The starting design is a 63-residue minibinder, two helices joined by a loop, that lies against the bacterial rod shape-determining protein MreB. All structures and binding effects described here are predicted by computation, not measured in a laboratory.

Target sequence: MIKKLFTEKLYVKITRNRFEIMKVSGDLAVEVVSPAEPFSTSRLLIGEFRLAERHLSDGIKKVLPKQFLKKSPEILMHPLEMIEGGLSEVEEKILREIALGTGAHKVEIWLGKELTPQEAAEKLENA

Starting binder: SEEEEEEERRFKEALNRKFELYEEAPRRAGRPPTEEEEREFERDLFEVLSGLEEARERRRRRQ

The two are predicted to dock like this:
Amino acid sequence: MIKKLFTEKLYVKITRNRFEIMKVSGDLAVEVVSPAEPFSTSRLLIGEFRLAERHLSDGIKKVLPKQFLKKSPEILMHPLEMIEGGLSEVEEKILREIALGTGAHKVEIWLGKELTPQEAAEKLENA
Amino acid sequence: SEEEEEEERRFKEALNRKFELYEEAPRRAGRPPTEEEEREFERDLFEVLSGLEEARERRRRRQ
């Protein structure tokens, strides 16, 4: 109960070498990360695990800069590219572990159409 | 703990090495990867990722 009251929910859209990180409650802040050293390759949306994890973590910190209570966010990961036929088990595990590595305590993956902040929050709540 | 952090770091380094090999091997061979090479890459990644997951599970149980 109390943990859910203070838990931030994030909706992260992933395209080639780009994270769009959005709070889905509160001020609806958005941070876009597209690093000069890319985490994607021509064949892999995530082709550099540590780089992807670090940049996602850094981007989350910019969206949540005033976290004095070590709130552990919930993250909905939404890859928008290189998802033909869905994700393999390995591809899903990569995204899940990257998100967990940023400090998230709950990670869900969505492959459908782009969501509004409210829809993304609902996906995390119902999971 | 320092031991738990080191364990996670080793798995992440192993992951990075697998990704590096996946990008470099076809370039070195002068051809795209075969289906068998693709399957081997996926198996290798799954194994390392499973190790990382287990390490993180152990850390959570100690909290």
């Amino acid at each position: 109960m109390i943990k859910k009251l203070f838990t931030e929910k994030l909706y992260v859209k992933i395209t080639r070498n780009r994270f769009e990180i959005m709070k889905v409650s509160g001020d609806l802040a958005v941070e876009v990360v597209s690093p000069a050293e890319p985490f994607s390759t021509s064949r892999l949306l995530i082709g550099e695990f540590r780089l992807a994890e670090r940049h996602l973590s850094d981007g989350i910190k910019k969206v949540l800069p005033k976290q004095f209570l070590k709130k552990s966010p919930e993250i909905l990961m939404h890859p928008l590219e290189m998802i033909e036929g869905g994700l393999s088990e390995v591809e899903e595990k990569i995204l899940r572990e990257i998100a967990l590595g940023t400090g998230a305590h709950k990670v869900e993956i969505w492959l459908g159409k782009e969501l509004t902040p409210q829809e993304a929050a609902e996906k995390l709540e119902n999971a | 703990s320092e031991e738990e952090e080191e364990e996670e770091r080793r798995f992440k380094e192993a992951l990075n090495r697998k990704f590096e090999l996946y990008e470099e091997a076809p370039r070195r061979a002068g051809r795209p990867p075969t289906e068998e090479e693709e399957r081997e890459f996926e198996r290798d990644l799954f194994e390392v990722l499973s190790g990382l997951e287990e390490a993180r599970e152990r850390r959570r149980r100690r909290q």

The binder's first helix runs along the target's loop from T41 to E48 and reaches the helix carrying F49, R50 and E53. Its second helix rests on the target's helical stretch from E89 to E97. Each step edits the reference, the best design so far, and is compared with it. Edited positions are always the binder's.

## Step 1

The edits are E to P at position 23, F to Y at position 41 and F to L at position 46. Binder E23 hydrogen-bonds to target T41, binder F41 has no stable contact, and binder F46 rests on target E89, V90 and K93.

The modelled interface deteriorates sharply, and the binder sits differently. Its Y41 reaches target R43 and L44, but P23 and L46 hold nothing steadily. Proline may disturb the first helix, though the edits cannot be separated.

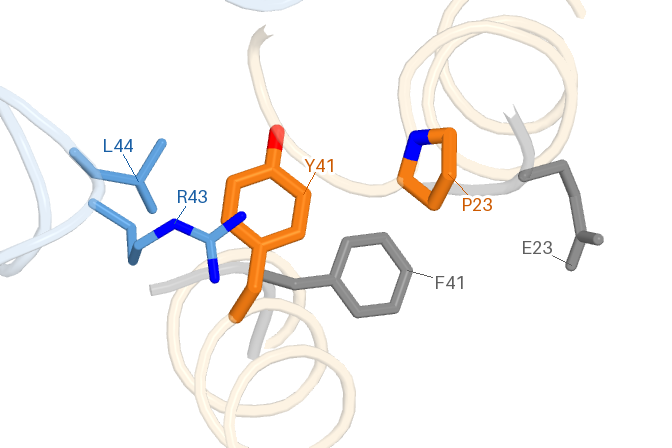
E to P at position 23 and F to Y at position 41 near target R43 and L44, with the old binder overlaid on the new pose (old side chains gray, new orange, target blue). The close-ups each come from a single predicted structure, whose polar contacts are dashed; only those that persist from model to model count as bonds in the text.

## Step 2

The edit is F to Q at position 19, where the ring lies against target L44, G47, F49 and I94.

This is expected to help, and the design becomes the reference. Glutamine still touches target L44 and G47 and adds hydrogen bonds to the backbone of I46 and F49. Binder E13 also gains a salt bridge to target R50. The site looks hydrophobic, but its exposed backbone probably suits an amide better than a ring.

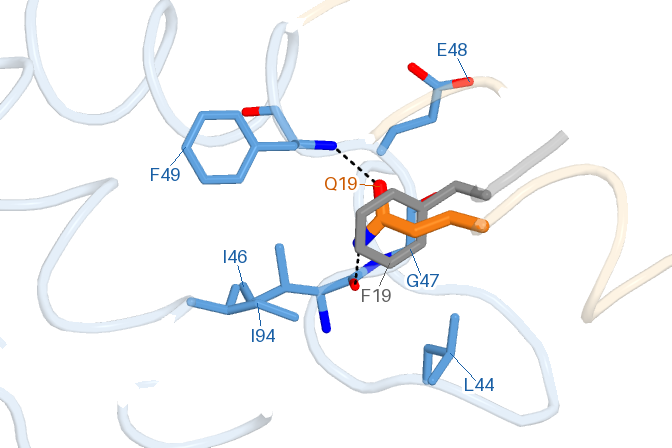
F to Q at position 19, among target L44, I46, G47, F49 and I94.

## Step 3

The edits are Y to F at position 22, P to N at position 33 and R to I at position 56. Binder Y22 hydrogen-bonds to target R43 and touches L44, binder P33 leans on target R43, and binder R56 forms salt bridges with target E53 and E97.

Together they are expected to hurt badly, and the pose changes. Binder F22 loses its hold, N33 hydrogen-bonds to target R43, and I56 lies against target K93 and E97. Removing polar anchors at both ends is a plausible cause.

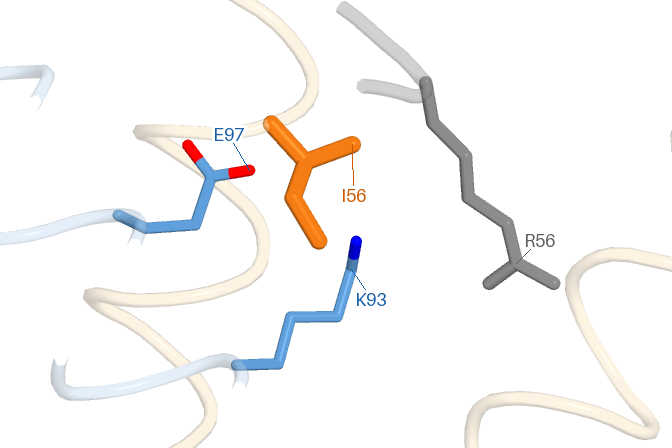
R to I at position 56 near target K93 and E97, with the old binder overlaid on the new pose.

## Step 4

The edit is E to V at position 23. In the reference, this glutamate hydrogen-bonds to target T41, S42 and R43.

The modelled interface deteriorates greatly. Valine only rests against target T41. Short, nonpolar and branched near the backbone, it cannot supply those hydrogen bonds and is also less suited to a helix, and either could explain the loss.

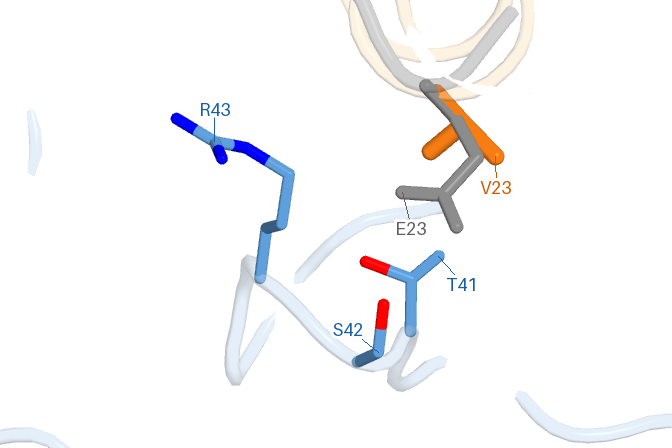
E to V at position 23, beside target T41, S42 and R43.

## Step 5

The edits are E to A at position 13, Q to R at position 19 and L to R at position 52. Binder E13 pairs with target R50, binder Q19 bonds to the backbone of target I46 and F49, and binder L52 covers target F49 and E97.

The combination is expected to hurt considerably. Binder A13 loses contact, while R19 and R52 form salt bridges with target E48 and E97 respectively. These new charge pairs apparently cannot replace the lost packing and backbone bonds.

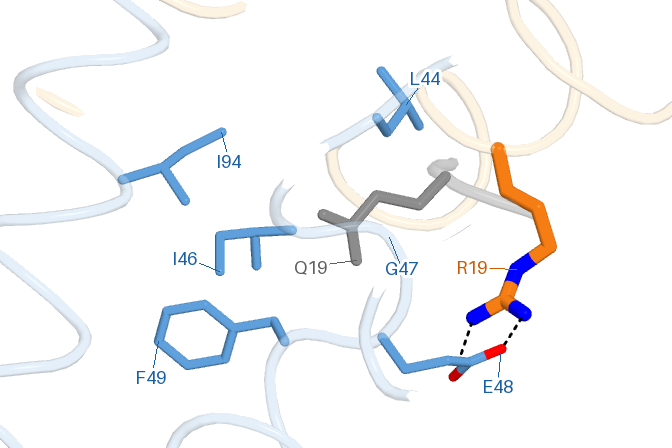
Q to R at position 19, near target G47, E48 and F49.

## Step 6

The edits are E to Y at position 42, F to L at position 46 and R to W at position 56. Binder E42 grazes target S88 and V90, binder F46 sits on target E89, V90 and K93, and binder R56 bridges target E53 and E97.

The modelled interface deteriorates severely, leaving no reliable placement from which to read contacts. Losing both the ring at 46 and the charge at 56 may weaken the second helix's hold.

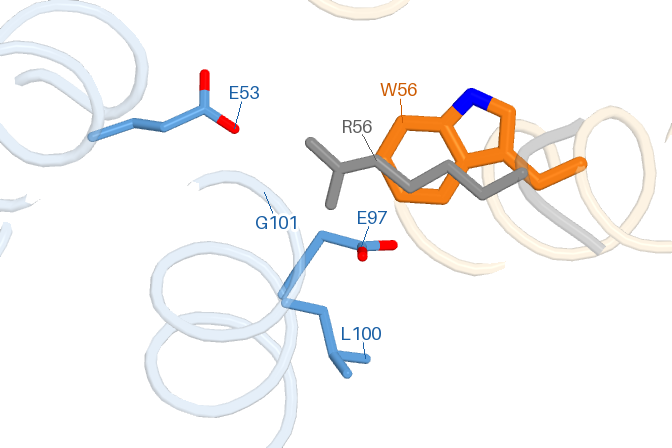
R to W at position 56, near target E53, E97, L100 and G101.

## Step 7

The edits are K to G at position 12, F to Y at position 46 and R to L at position 56. Binder K12 touches target F49 and R50 and pairs with target E53. Binder F46 covers target E89, V90 and K93, and binder R56 pairs with target E53 and E97.

A large deterioration of the modelled interface follows, and the binder's placement is uncertain. Both positive partners of target E53 are gone, and glycine tends to loosen helices, so the tyrosine need not be responsible.

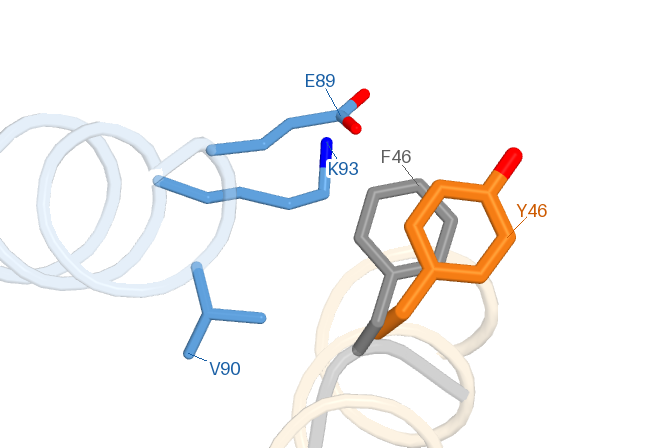
F to Y at position 46 near target E89, V90 and K93, overlaid on the reference pose.

## Step 8

The edits are N to H at position 16, S to Y at position 50 and E to Q at position 53. Binder N16 bonds to the backbone of target F49 and R50. Binder S50 brushes target K93, with which binder E53 forms a salt bridge.

These edits are expected to hurt greatly, and no dependable pose emerges. Larger side chains may crowd the interface while glutamine removes a charge pair, but there are no contacts to confirm this.

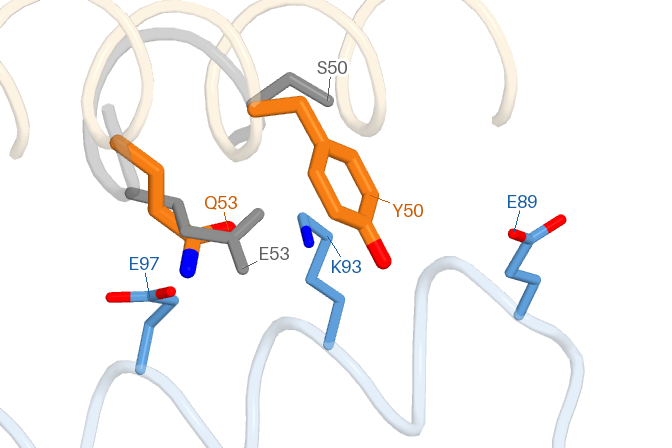
E to Q at position 53 and S to Y at position 50 near target E89, K93 and E97, overlaid on the reference pose.

## Step 9

The edit is E to A at position 38, where glutamate forms a salt bridge with target R43.

The modelled interface is essentially unchanged, and the reference stays. Alanine makes no lasting contact, but binder E23 now pairs with target R43. The original bridge seems dispensable, perhaps because another acid can take over.

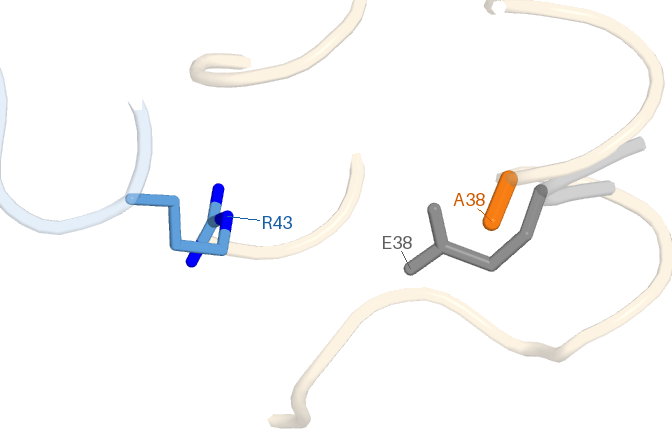
E to A at position 38, near target R43.

## Step 10

The edits are E to I at position 13, P to Q at position 26 and S to D at position 50. Binder E13 pairs with target R50, binder P26 rests on target R43, and binder S50 skims target K93.

The set is expected to hurt substantially. Binder I13 touches target R50 without a charge pair, Q26 loses contact, and D50 gains a salt bridge to target K93. Backbone bonds from binder N16 and Q19 also disappear, suggesting a less well seated first helix.

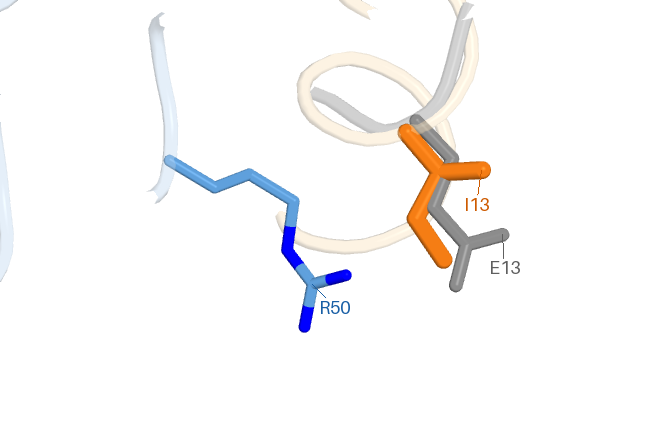
E to I at position 13, beside target R50.

## Step 11

The edits are R to L at position 9, E to N at position 13 and Y to L at position 22. Binder R9 lightly touches target R50, binder E13 pairs with it, and binder Y22 holds target R43 and L44.

Here the modelled interface deteriorates markedly and the binder changes pose. None of the new residues keeps a stable contact, probably because the first helix has lost grips on both target arginines.

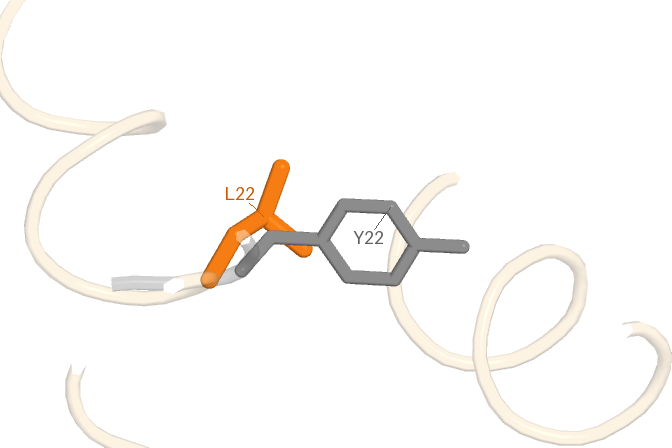
Y to L at position 22, with the old binder overlaid on the new pose.

## Step 12

The edits are Q to I at position 19, E to R at position 38 and F to K at position 46. Binder Q19 bonds to the backbone of target I46 and F49, binder E38 pairs with target R43, and binder F46 lies on target E89, V90 and K93.

This is expected to hurt, plainly but not drastically. Binder I19 touches only target G47, R38 finds no steady partner, and K46 forms a salt bridge with target E89. The lost backbone bonds and aromatic packing may outweigh that bridge.

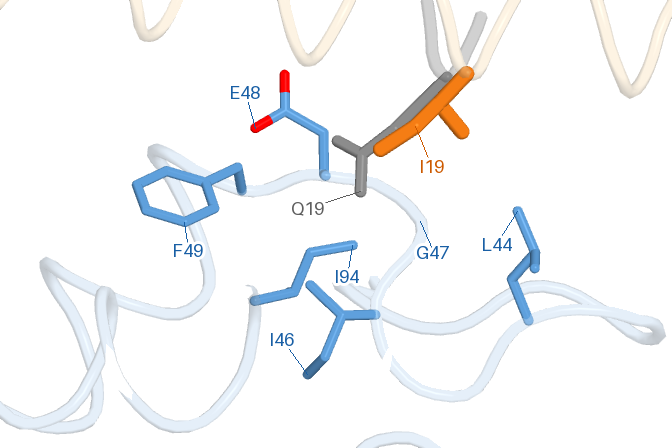
Q to I at position 19, near target L44, I46, G47 and F49.

## Step 13

The edit is L to V at position 52, where leucine nestles against target F49 and E97.

This small edit is expected to hurt severely, and the binder has no trustworthy placement. Valine has less reach and favors helices less, so it may leave a gap or unsettle the second helix. No contacts are available to tell which.

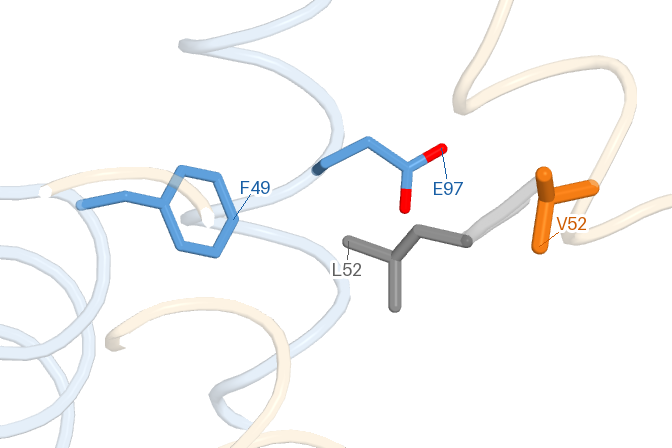
L to V at position 52 near target F49 and E97, overlaid on the reference pose.

## Step 14

The edits are Y to F at position 22, E to A at position 23 and P to K at position 33. All three original residues touch target R43. Binder Y22 also contacts target L44, and binder E23 bonds to target T41 and S42.

The modelled interface deteriorates heavily, with a different pose. Binder F22 and A23 lose contact, and K33 merely grazes target R43. Stripping hydrogen-bonding groups from this patch probably releases the target loop.

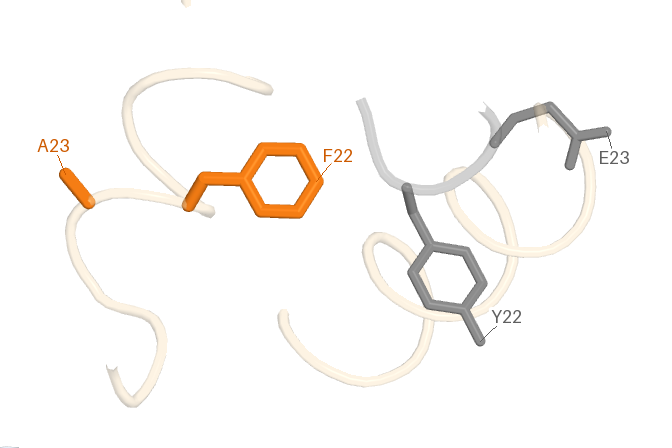
E to A at position 23 and Y to F at position 22, with the old binder overlaid on the new pose.

## Step 15

The edits are N to D at position 16, E to H at position 20 and P to A at position 26. Binder N16 bonds to the backbone of target F49 and R50, binder E20 has no stable contact, and binder P26 leans on target R43.

The modelled interface improves, and all three edits enter the reference. Binder D16 keeps the backbone bonds and adds a salt bridge to target R50, despite lying near the like-charged E48. Binder H20 hydrogen-bonds to target E48. Binder A26 makes no steady contact but may regularize the helix. Better charge matching is a likely contributor, though no edit is isolated, and the gain comes even as binder Q19 loses its backbone bonds.

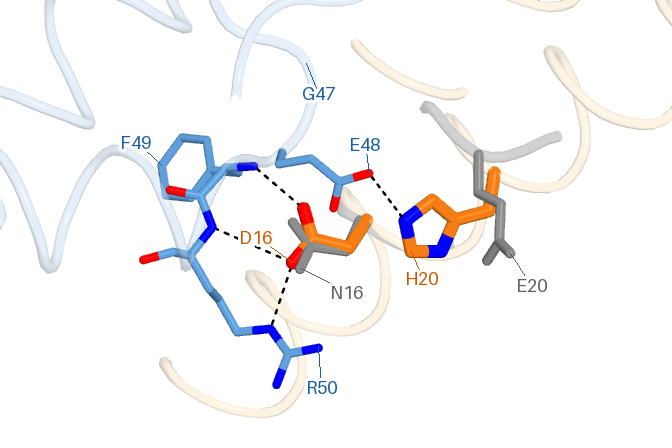
N to D at position 16 and E to H at position 20, beside target E48, F49 and R50.

## Step 16

The edits are E to D at position 23, F to Y at position 46 and E to Y at position 53. Binder E23 now only brushes target T41, S42 and R43. Binder F46 covers target E89, V90 and K93, and binder E53 pairs with target K93.

They are expected to hurt greatly, and the pose cannot be assigned with confidence. As in step 8, the acid facing target K93 is removed, which may matter, but other edits accompany it both times.

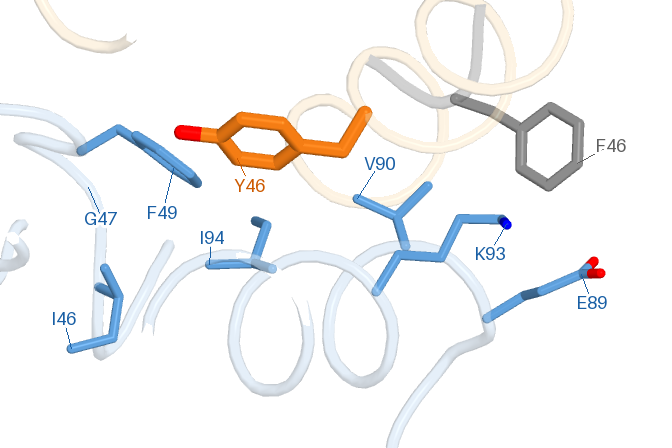
F to Y at position 46 near target E89, V90, K93 and I94, overlaid on the reference pose.

## Step 17

The edit is R to D at position 56. The arginine forms salt bridges with target E53 and E97 and bonds to the backbone of E97.

The modelled interface deteriorates steeply and the binder shifts. Aspartate pairs with target K93 but sits near the like-charged E97, and the distant bridges from binder E38 and E42 to target R43 vanish. This single edit suggests that the acidic patch needs a long, positive partner.

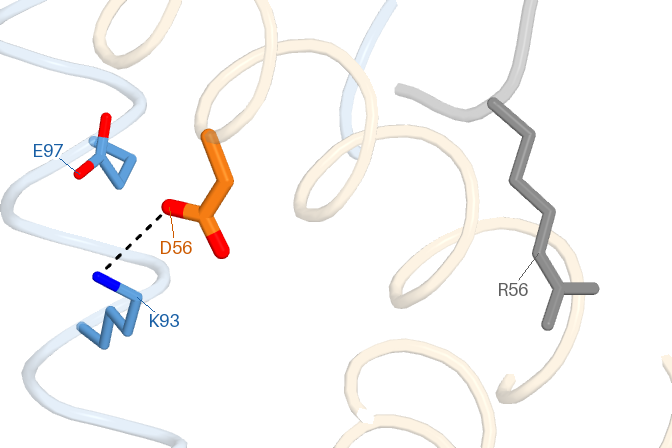
R to D at position 56 near target K93 and E97, with the old binder overlaid on the new pose.

## Step 18

The edit is R to D at position 27, where arginine has no lasting contact with the target.

It is expected to make little difference, so the reference is kept. Aspartate forms a salt bridge with target R43 while binder E38 and E42 lose theirs. The arginine appears simply to exchange partners.

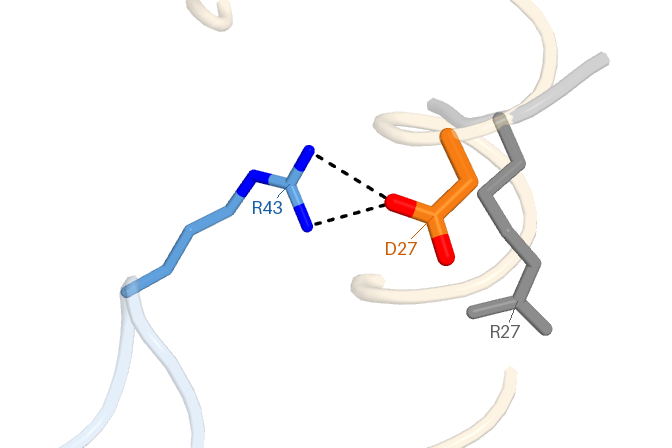
R to D at position 27, beside target R43.

## Step 19

The edits are L to I at position 15, R to D at position 27 and E to R at position 38. Binder L15 rests on target F49, binder R27 has no stable contact, and binder E38 pairs with target R43.

The combination is expected to help and becomes the reference. Binder I15 stays on target F49, D27 pairs with target R43, and R38 reaches target E91. Since D27 alone changes little, it may free position 38 to serve a new partner, although I15 could also contribute.

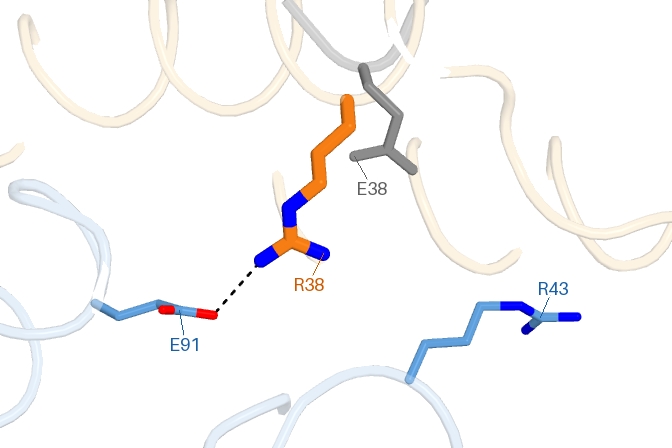
E to R at position 38, near target R43 and E91.

## What the target wants

The best design is that of step 19, which also carries the edits of steps 2 and 15. Its modelled interface is confidently placed and greatly improved over the start.

Final binder: SEEEEEEERRFKEAIDRKQHLYEEAADRAGRPPTEEERREFERDLFEVLSGLEEARERRRRRQ

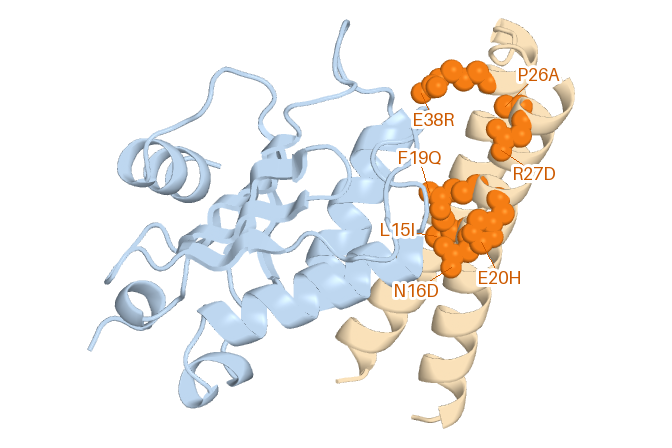
The final complex, with the target pale blue, the binder pale orange and the side chains that differ from the start as orange spheres.

On the binder's first helix, the predictions favor glutamine at 19 against the target's loop backbone and glutamate at 23 beside target T41 and R43. On the second, they favor leucine at 52 against target F49 and arginine at 56 between target E53 and E97. These preferences rest on single edits.

Combined edits give weaker support to binder acids at 13 and 16 for target R50, histidine at 20 for target E48, and aspartate at 27 with arginine at 38 for target R43 and E91. They also favor keeping binder K12, Y22, F46 and E53. Binder I15, L45 and L49 supply nonpolar packing on target F49, V90 and I94, though the two leucines are untested.

The predictions argue against valine at binder position 23 or 52, an acid at 56, and trading close packing or backbone hydrogen bonds for a new salt bridge. They favor a snug nonpolar center, with polar groups meeting the loop backbone and complementary charges around the rim.